# Designing a minibinder against the Shiga toxin A subunit

The surface that the binder covers on the Shiga toxin A subunit is a set of β-strands flanked by helices, with both nonpolar and polar side chains. The binder is a 63-residue miniprotein.

Target sequence: MIKNSALFTFIICVNASAGVTPESCLDINRSVGVSMTDALVADLDIKESDILVDKTKLSLLSTNNVTPELAETLARKNYSTESTHFFSIDKGKQMFMESNAKNIIVKYDYINHKNKHIVTLASLLINDDECSVNFNGYIIVKREF

Starting binder sequence: MKIIKVPADDLEELMLLYLEHFAKNPNVIPEFEPLSDEELEEGIKRLDKLMEDFNAGKITVKD

All structures and binding outcomes here are computed rather than measured. Each mutant is compared with its parent, the best design up to that point. Residues belong to the binder unless marked as the target's.

## 1. P26L/I29L/F32E/D48I

These mutations affect a loop (P26), strand 2 (I29, F32) and helix 2 (D48) of the starting design, which has no reliably modelled contacts. If we introduce them, should we expect the binder to improve?

No, expect a decline. The mutant cannot be placed reliably either, so contacts offer no explanation. The starting design remains the parent.

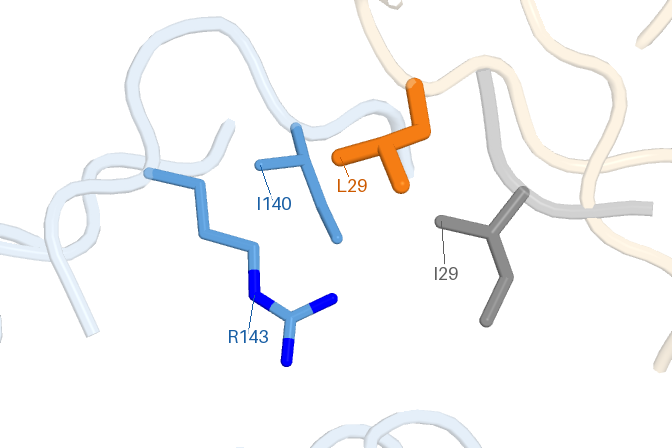
I29L near target I140 and R143, with the old binder laid onto the new pose, the old side chain gray, the new one orange and target residues blue. The close-ups each come from a single predicted structure, whose polar contacts are dashed; the description keeps to bonds found in a majority of the models.

## 2. L14M/E31Q/F32Y/D48A

L14 lies in helix 1, E31 and F32 in strand 2, and D48 in helix 2, all without dependable contacts. How should this mutant rank against the parent in binding?

Far above it, by prediction, and it becomes the parent. M14 meets target I139, Q31 meets target I140 and R143, and A48 meets target L61. Y32 touches target V141 and forms a backbone hydrogen bond with target I140, as paired strands do. Removing acidic groups near nonpolar surface may help, but no single mutation can be credited.

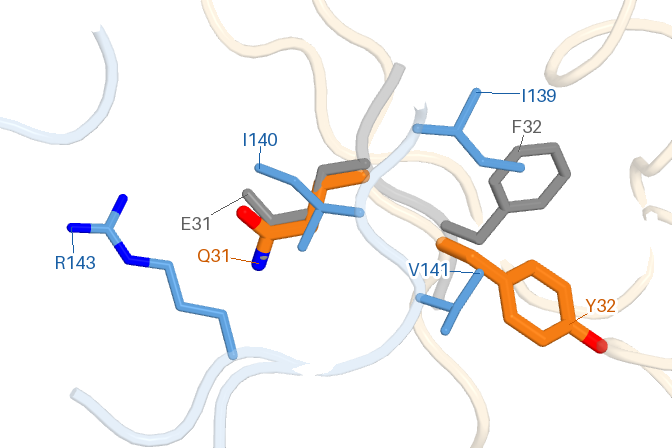
F32Y and E31Q beside target I139, I140, V141 and R143.

## 3. F22L

F22 in helix 1 rests against target L70, T73, L74 and N136, while its backbone hydrogen-bonds to target K77. With F22L, would the complex be more or less stable?

Much less stable, as modelled, so the parent stays. The binder loses its well-defined placement. Leucine is smaller than phenylalanine, but without trustworthy contacts the cause is uncertain.

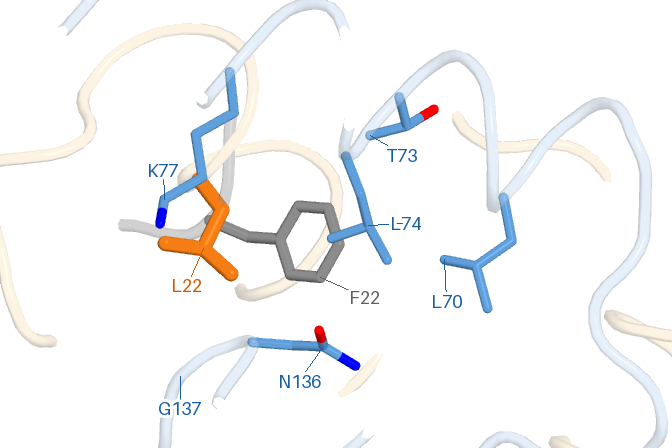
F22L among target L70, T73, L74, K77 and N136.

## 4. F22L/Q31V/L47P/M51W

F22 faces the patch around target L74, and Q31 touches target I140 and R143. In helix 2, L47 touches target I139, and M51 touches target I105, L121 and I139. Could these mutations give a tighter hold?

No, the predicted hold is far looser, with no dependable binding position. Proline may disrupt helix 2 and tryptophan may crowd the interface, though neither effect is isolated.

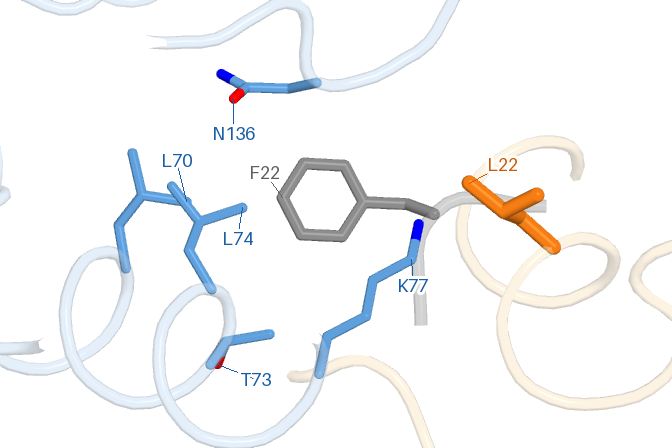
F22L near target L70, T73, L74, K77 and N136, with the mutant laid onto the parent's pose.

## 5. E52S

E52 in helix 2 lies against target S62 and N64, hydrogen-bonding to the latter. Where does E52S land relative to the parent?

Above it in predicted binding, so E52S is carried forward. Serine keeps the hydrogen bond to target N64. Elsewhere, Y18 gains contact with target Y138, and N55 loses a backbone hydrogen bond to target T67. A short, neutral side chain may suit this polar spot better than a long, charged one.

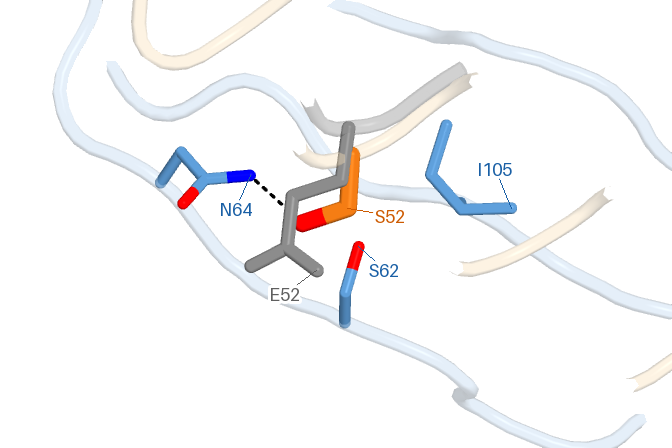
E52S beside target S62, N64 and I105.

## 6. M14L/H21L/I29M/S52Q

M14 touches target I139, I29 touches target D43, Y138 and I140, and S52 bonds to target N64. H21 in helix 1 lies over target G137 and Y138, hydrogen-bonding to the latter's backbone. Does this combination raise, lower or preserve binding?

It lowers predicted binding sharply. L14 and L21 make no lasting contact, and M29 keeps only target I140. Q52 hydrogen-bonds to target S62 and N64 and reaches target I105, but losses elsewhere apparently outweigh those gains.

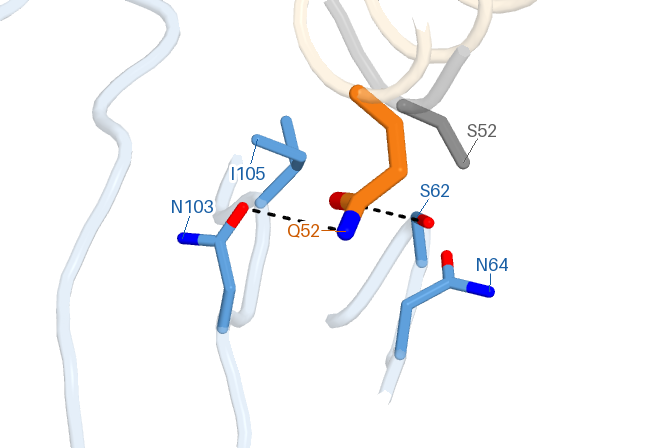
S52Q beside target S62, N64, N103 and I105.

## 7. H21Q/P26V/P30I/D63E

H21 covers target G137 and Y138, while P30 in strand 2 touches target I139 and pairs with the backbone of target I140. Loop residues P26 and D63 make no lasting contact. Should we expect these mutations to improve the binder?

No, expect a large decline. Q21 hydrogen-bonds to target K77 and Y138 but lacks the ring's packing, and I30 only grazes target I140. I3 loses its contacts, and Y18 loses target Y138. Positions 21 and 30 are the likelier causes, since V26 and E63 remain unengaged.

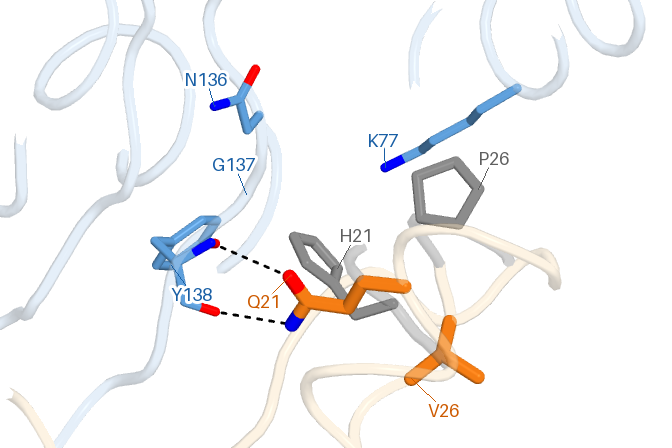
H21Q and P26V with target K77, N136, G137 and Y138.

## 8. M1D/F22M/I29K/Y32A

The terminal M1 touches target D43, and F22 faces the patch around target L74. I29 touches target D43, Y138 and I140, and Y32 engages target I140 and V141. How should this mutant rank against the parent?

Far below it in computed binding, with no reliable placement. Aspartate may repel target D43, and K29 and A32 may weaken nonpolar packing, but the effects cannot be separated.

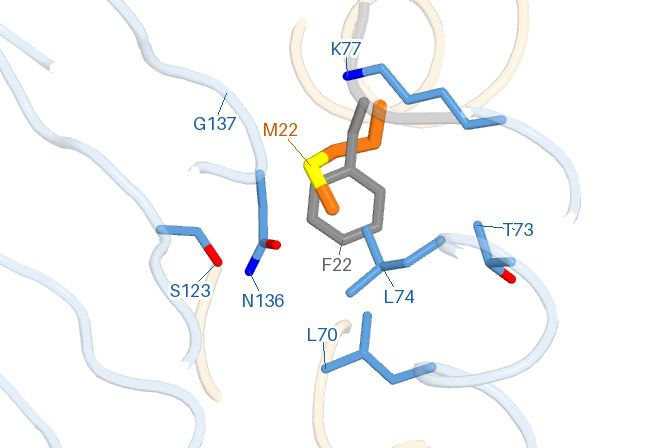
F22M among target L70, T73, L74, K77 and N136.

## 9. P30I

P30 rests on target I139 and pairs with the backbone of target I140. With P30I alone, would the complex be more or less stable?

Much less stable, according to the prediction. Isoleucine keeps both interactions, and E41 gains a salt bridge with target K107. However, I3 loses target L44 and I140, and Y18 loses target Y138. Proline's rigidity may help position these other parts of the binder.

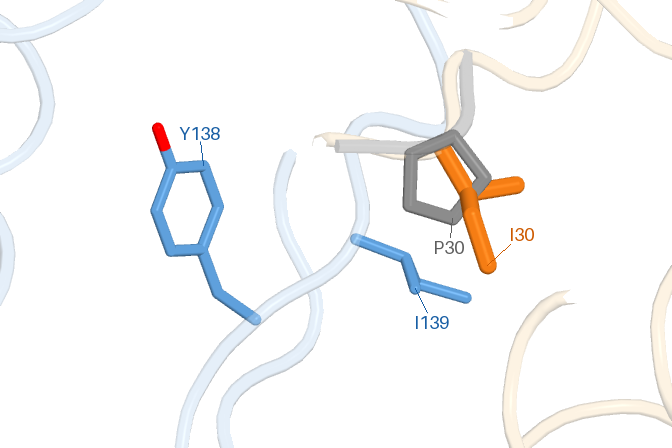
P30I beside target Y138 and I139.

## 10. P34I

P34, in the loop after strand 2, only brushes target V141. Could P34I tighten the binder's hold?

No, a much looser hold is expected. I34 makes no persistent contact, although D37 gains a salt bridge with target K142. The contacts do not explain so large a drop; proline may help shape the loop.

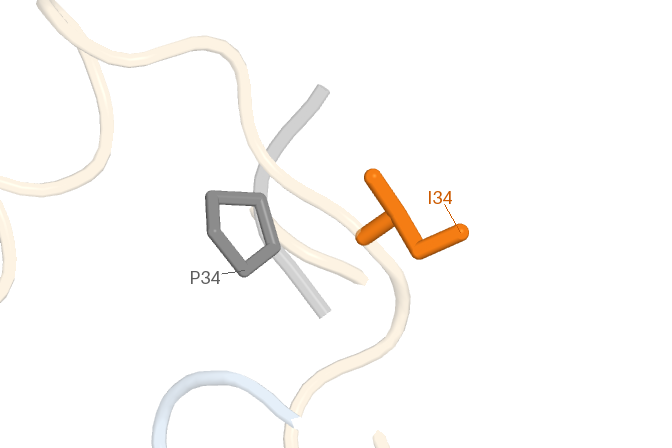
P34I, with the old binder laid onto the new pose and no target residue near enough to draw.

## 11. F22G

The F22 ring lies against target L70, T73, L74 and N136. Where does F22G land relative to the parent?

Far below it in predicted binding, without a settled position on the target. Glycine offers no side chain to this partly nonpolar patch and may also destabilize helix 1.

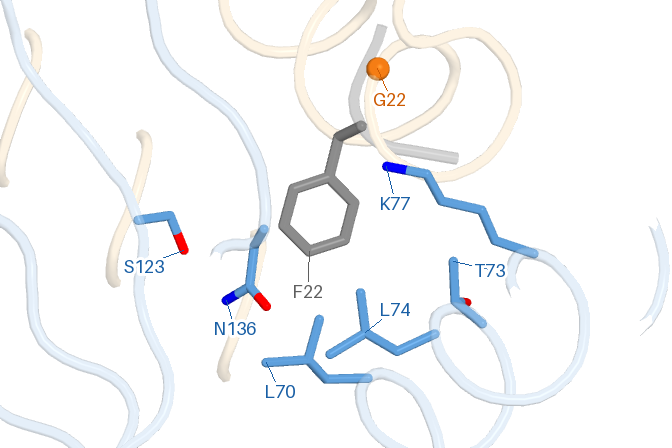
F22G among target L70, T73, L74, K77 and N136.

## 12. L47Y

L47 in helix 2 sits against target I139. Does L47Y raise, lower or preserve binding?

It greatly lowers modelled binding. Tyrosine only skims target L121, I139 and V141, and I3 loses target I140. The larger, hydroxyl-bearing ring probably fits this aliphatic cluster poorly.

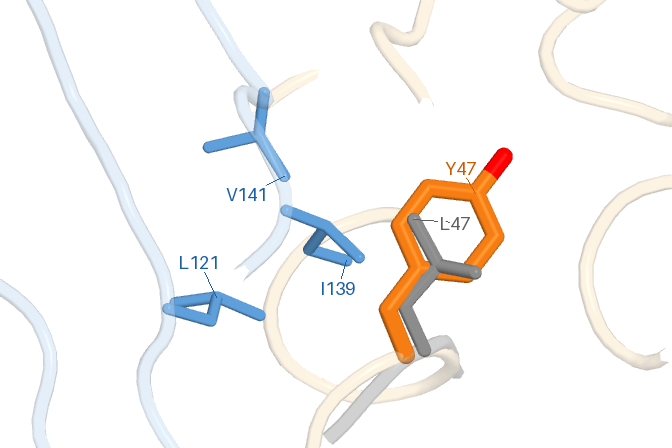
L47Y beside target L121, I139 and V141.

## 13. M51I

M51 spans target I105, L121 and I139. If we introduce M51I, should we expect an improvement?

No, expect a decline. Isoleucine keeps only target I105. Although it is also nonpolar, its shorter, branched side chain seems to lack methionine's reach.

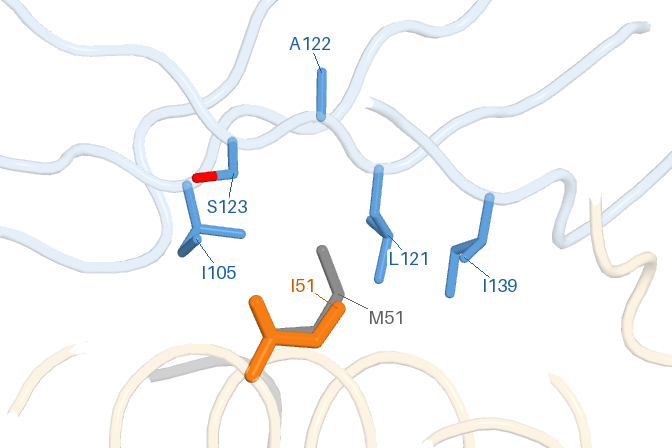
M51I among target I105, L121, A122, S123 and I139.

## 14. F22L

In the parent that now carries S52, F22 still touches target L70, T73, L74 and N136. How should F22L rank against this parent?

Above it in predicted binding, and it becomes the new parent. Leucine keeps target L74 and N136 and the backbone hydrogen bond to target K77. Y18 loses target Y138, and I44 loses target L121, so the contacts do not explain the gain. The same mutation fares far worse in mutant 3, whose parent differs only at position 52. That reversal may reflect sequence context or uncertainty in the predictions.

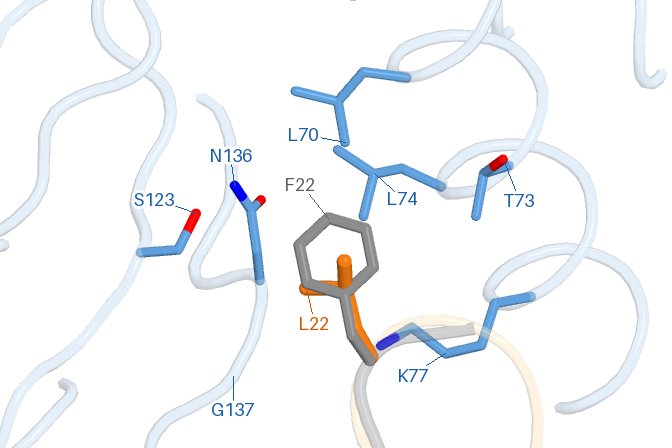
F22L among target L70, T73, L74, K77 and N136.

## 15. Y18A

Y18 in helix 1 leans on target I139. With Y18A, would the complex be more or less stable?

It is predicted to be far less stable, and the binder's placement becomes uncertain. Alanine probably leaves a gap where the ring covers the target's strand.

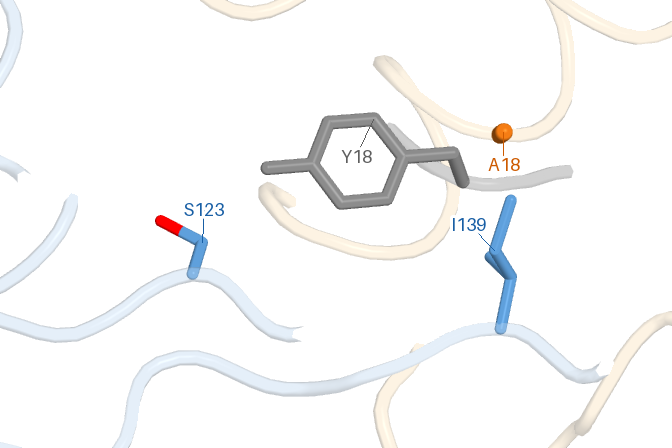
Y18A near target S123 and I139.

## 16. Y18F

Y18F removes just the hydroxyl from the ring that touches target I139. Could it give a tighter hold?

No, the computed hold is far looser. F18 keeps target I139 and adds target S123 and Y138, but H21 loses its packing and its hydrogen bond. Despite further new contacts from D37 and I44, this suggests that the hydroxyl helps keep helix 1 seated with H21 engaged.

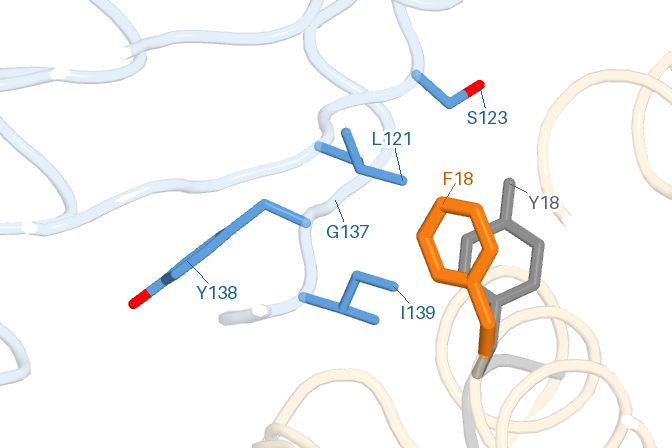
Y18F among target L121, S123, G137, Y138 and I139.

## 17. H21S

H21 covers target G137 and Y138 and hydrogen-bonds to the latter's backbone. Where does H21S land relative to the parent?

Far below it in expected binding. S21 makes only a backbone hydrogen bond to target K77, while L22 loses target L74 and K77, and I29 loses target D43. Histidine seems to combine packing and hydrogen bonding here in a way that serine, leucine and glutamine do not.

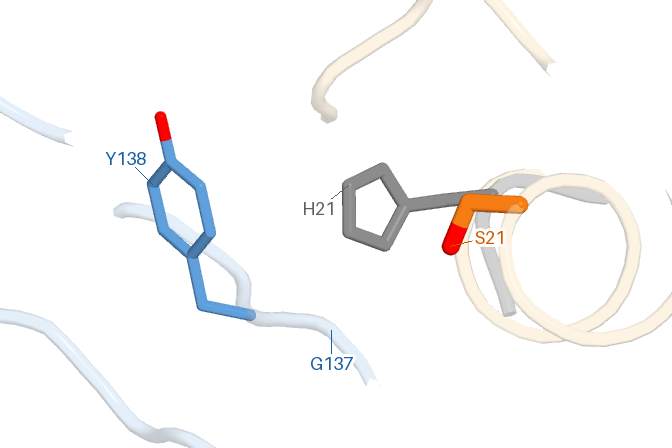
H21S beside target G137 and Y138.

## What this target wants from a binder

The best design overall is mutant 14, which carries L14M/F22L/E31Q/F32Y/D48A/E52S. It has a confidently modelled interface and is predicted to bind far better than the start.

Final binder sequence: MKIIKVPADDLEEMMLLYLEHLAKNPNVIPQYEPLSDEELEEGIKRLAKLMSDFNAGKITVKD

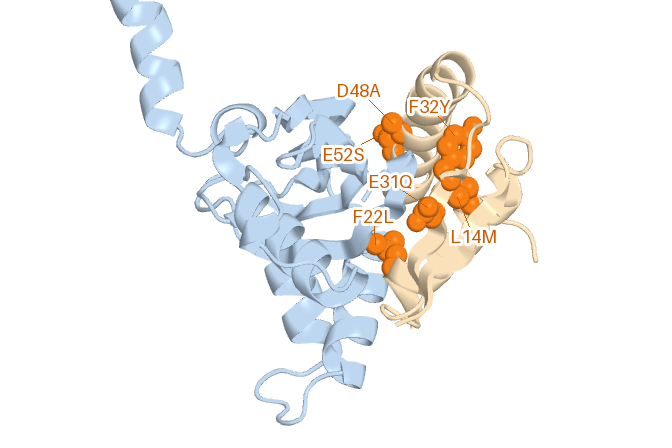
The final complex, with the target pale blue, the binder pale orange and side chains that differ from the start as orange spheres.

The predictions favor a binder that pairs with the backbone of target I140 through P30 and Y32, flanked by I29 and Q31, and surrounds target I139 with M14, Y18, L47 and M51. They prefer tyrosine at 18, histidine at 21, an aliphatic leucine at 47 and a long, flexible methionine at 51. Position 22 suits a sizeable nonpolar side chain, phenylalanine or leucine depending on the parent. A small polar serine is favored at 52, while alanine at 48 is supported only as part of a group.

The predictions argue against replacing P30 or P34 with isoleucine, stripping the side chain at 18 or 22, shortening H21 or M51, and putting tyrosine at 47. They also disfavor new local contacts that come at the cost of those along target G137 to I140.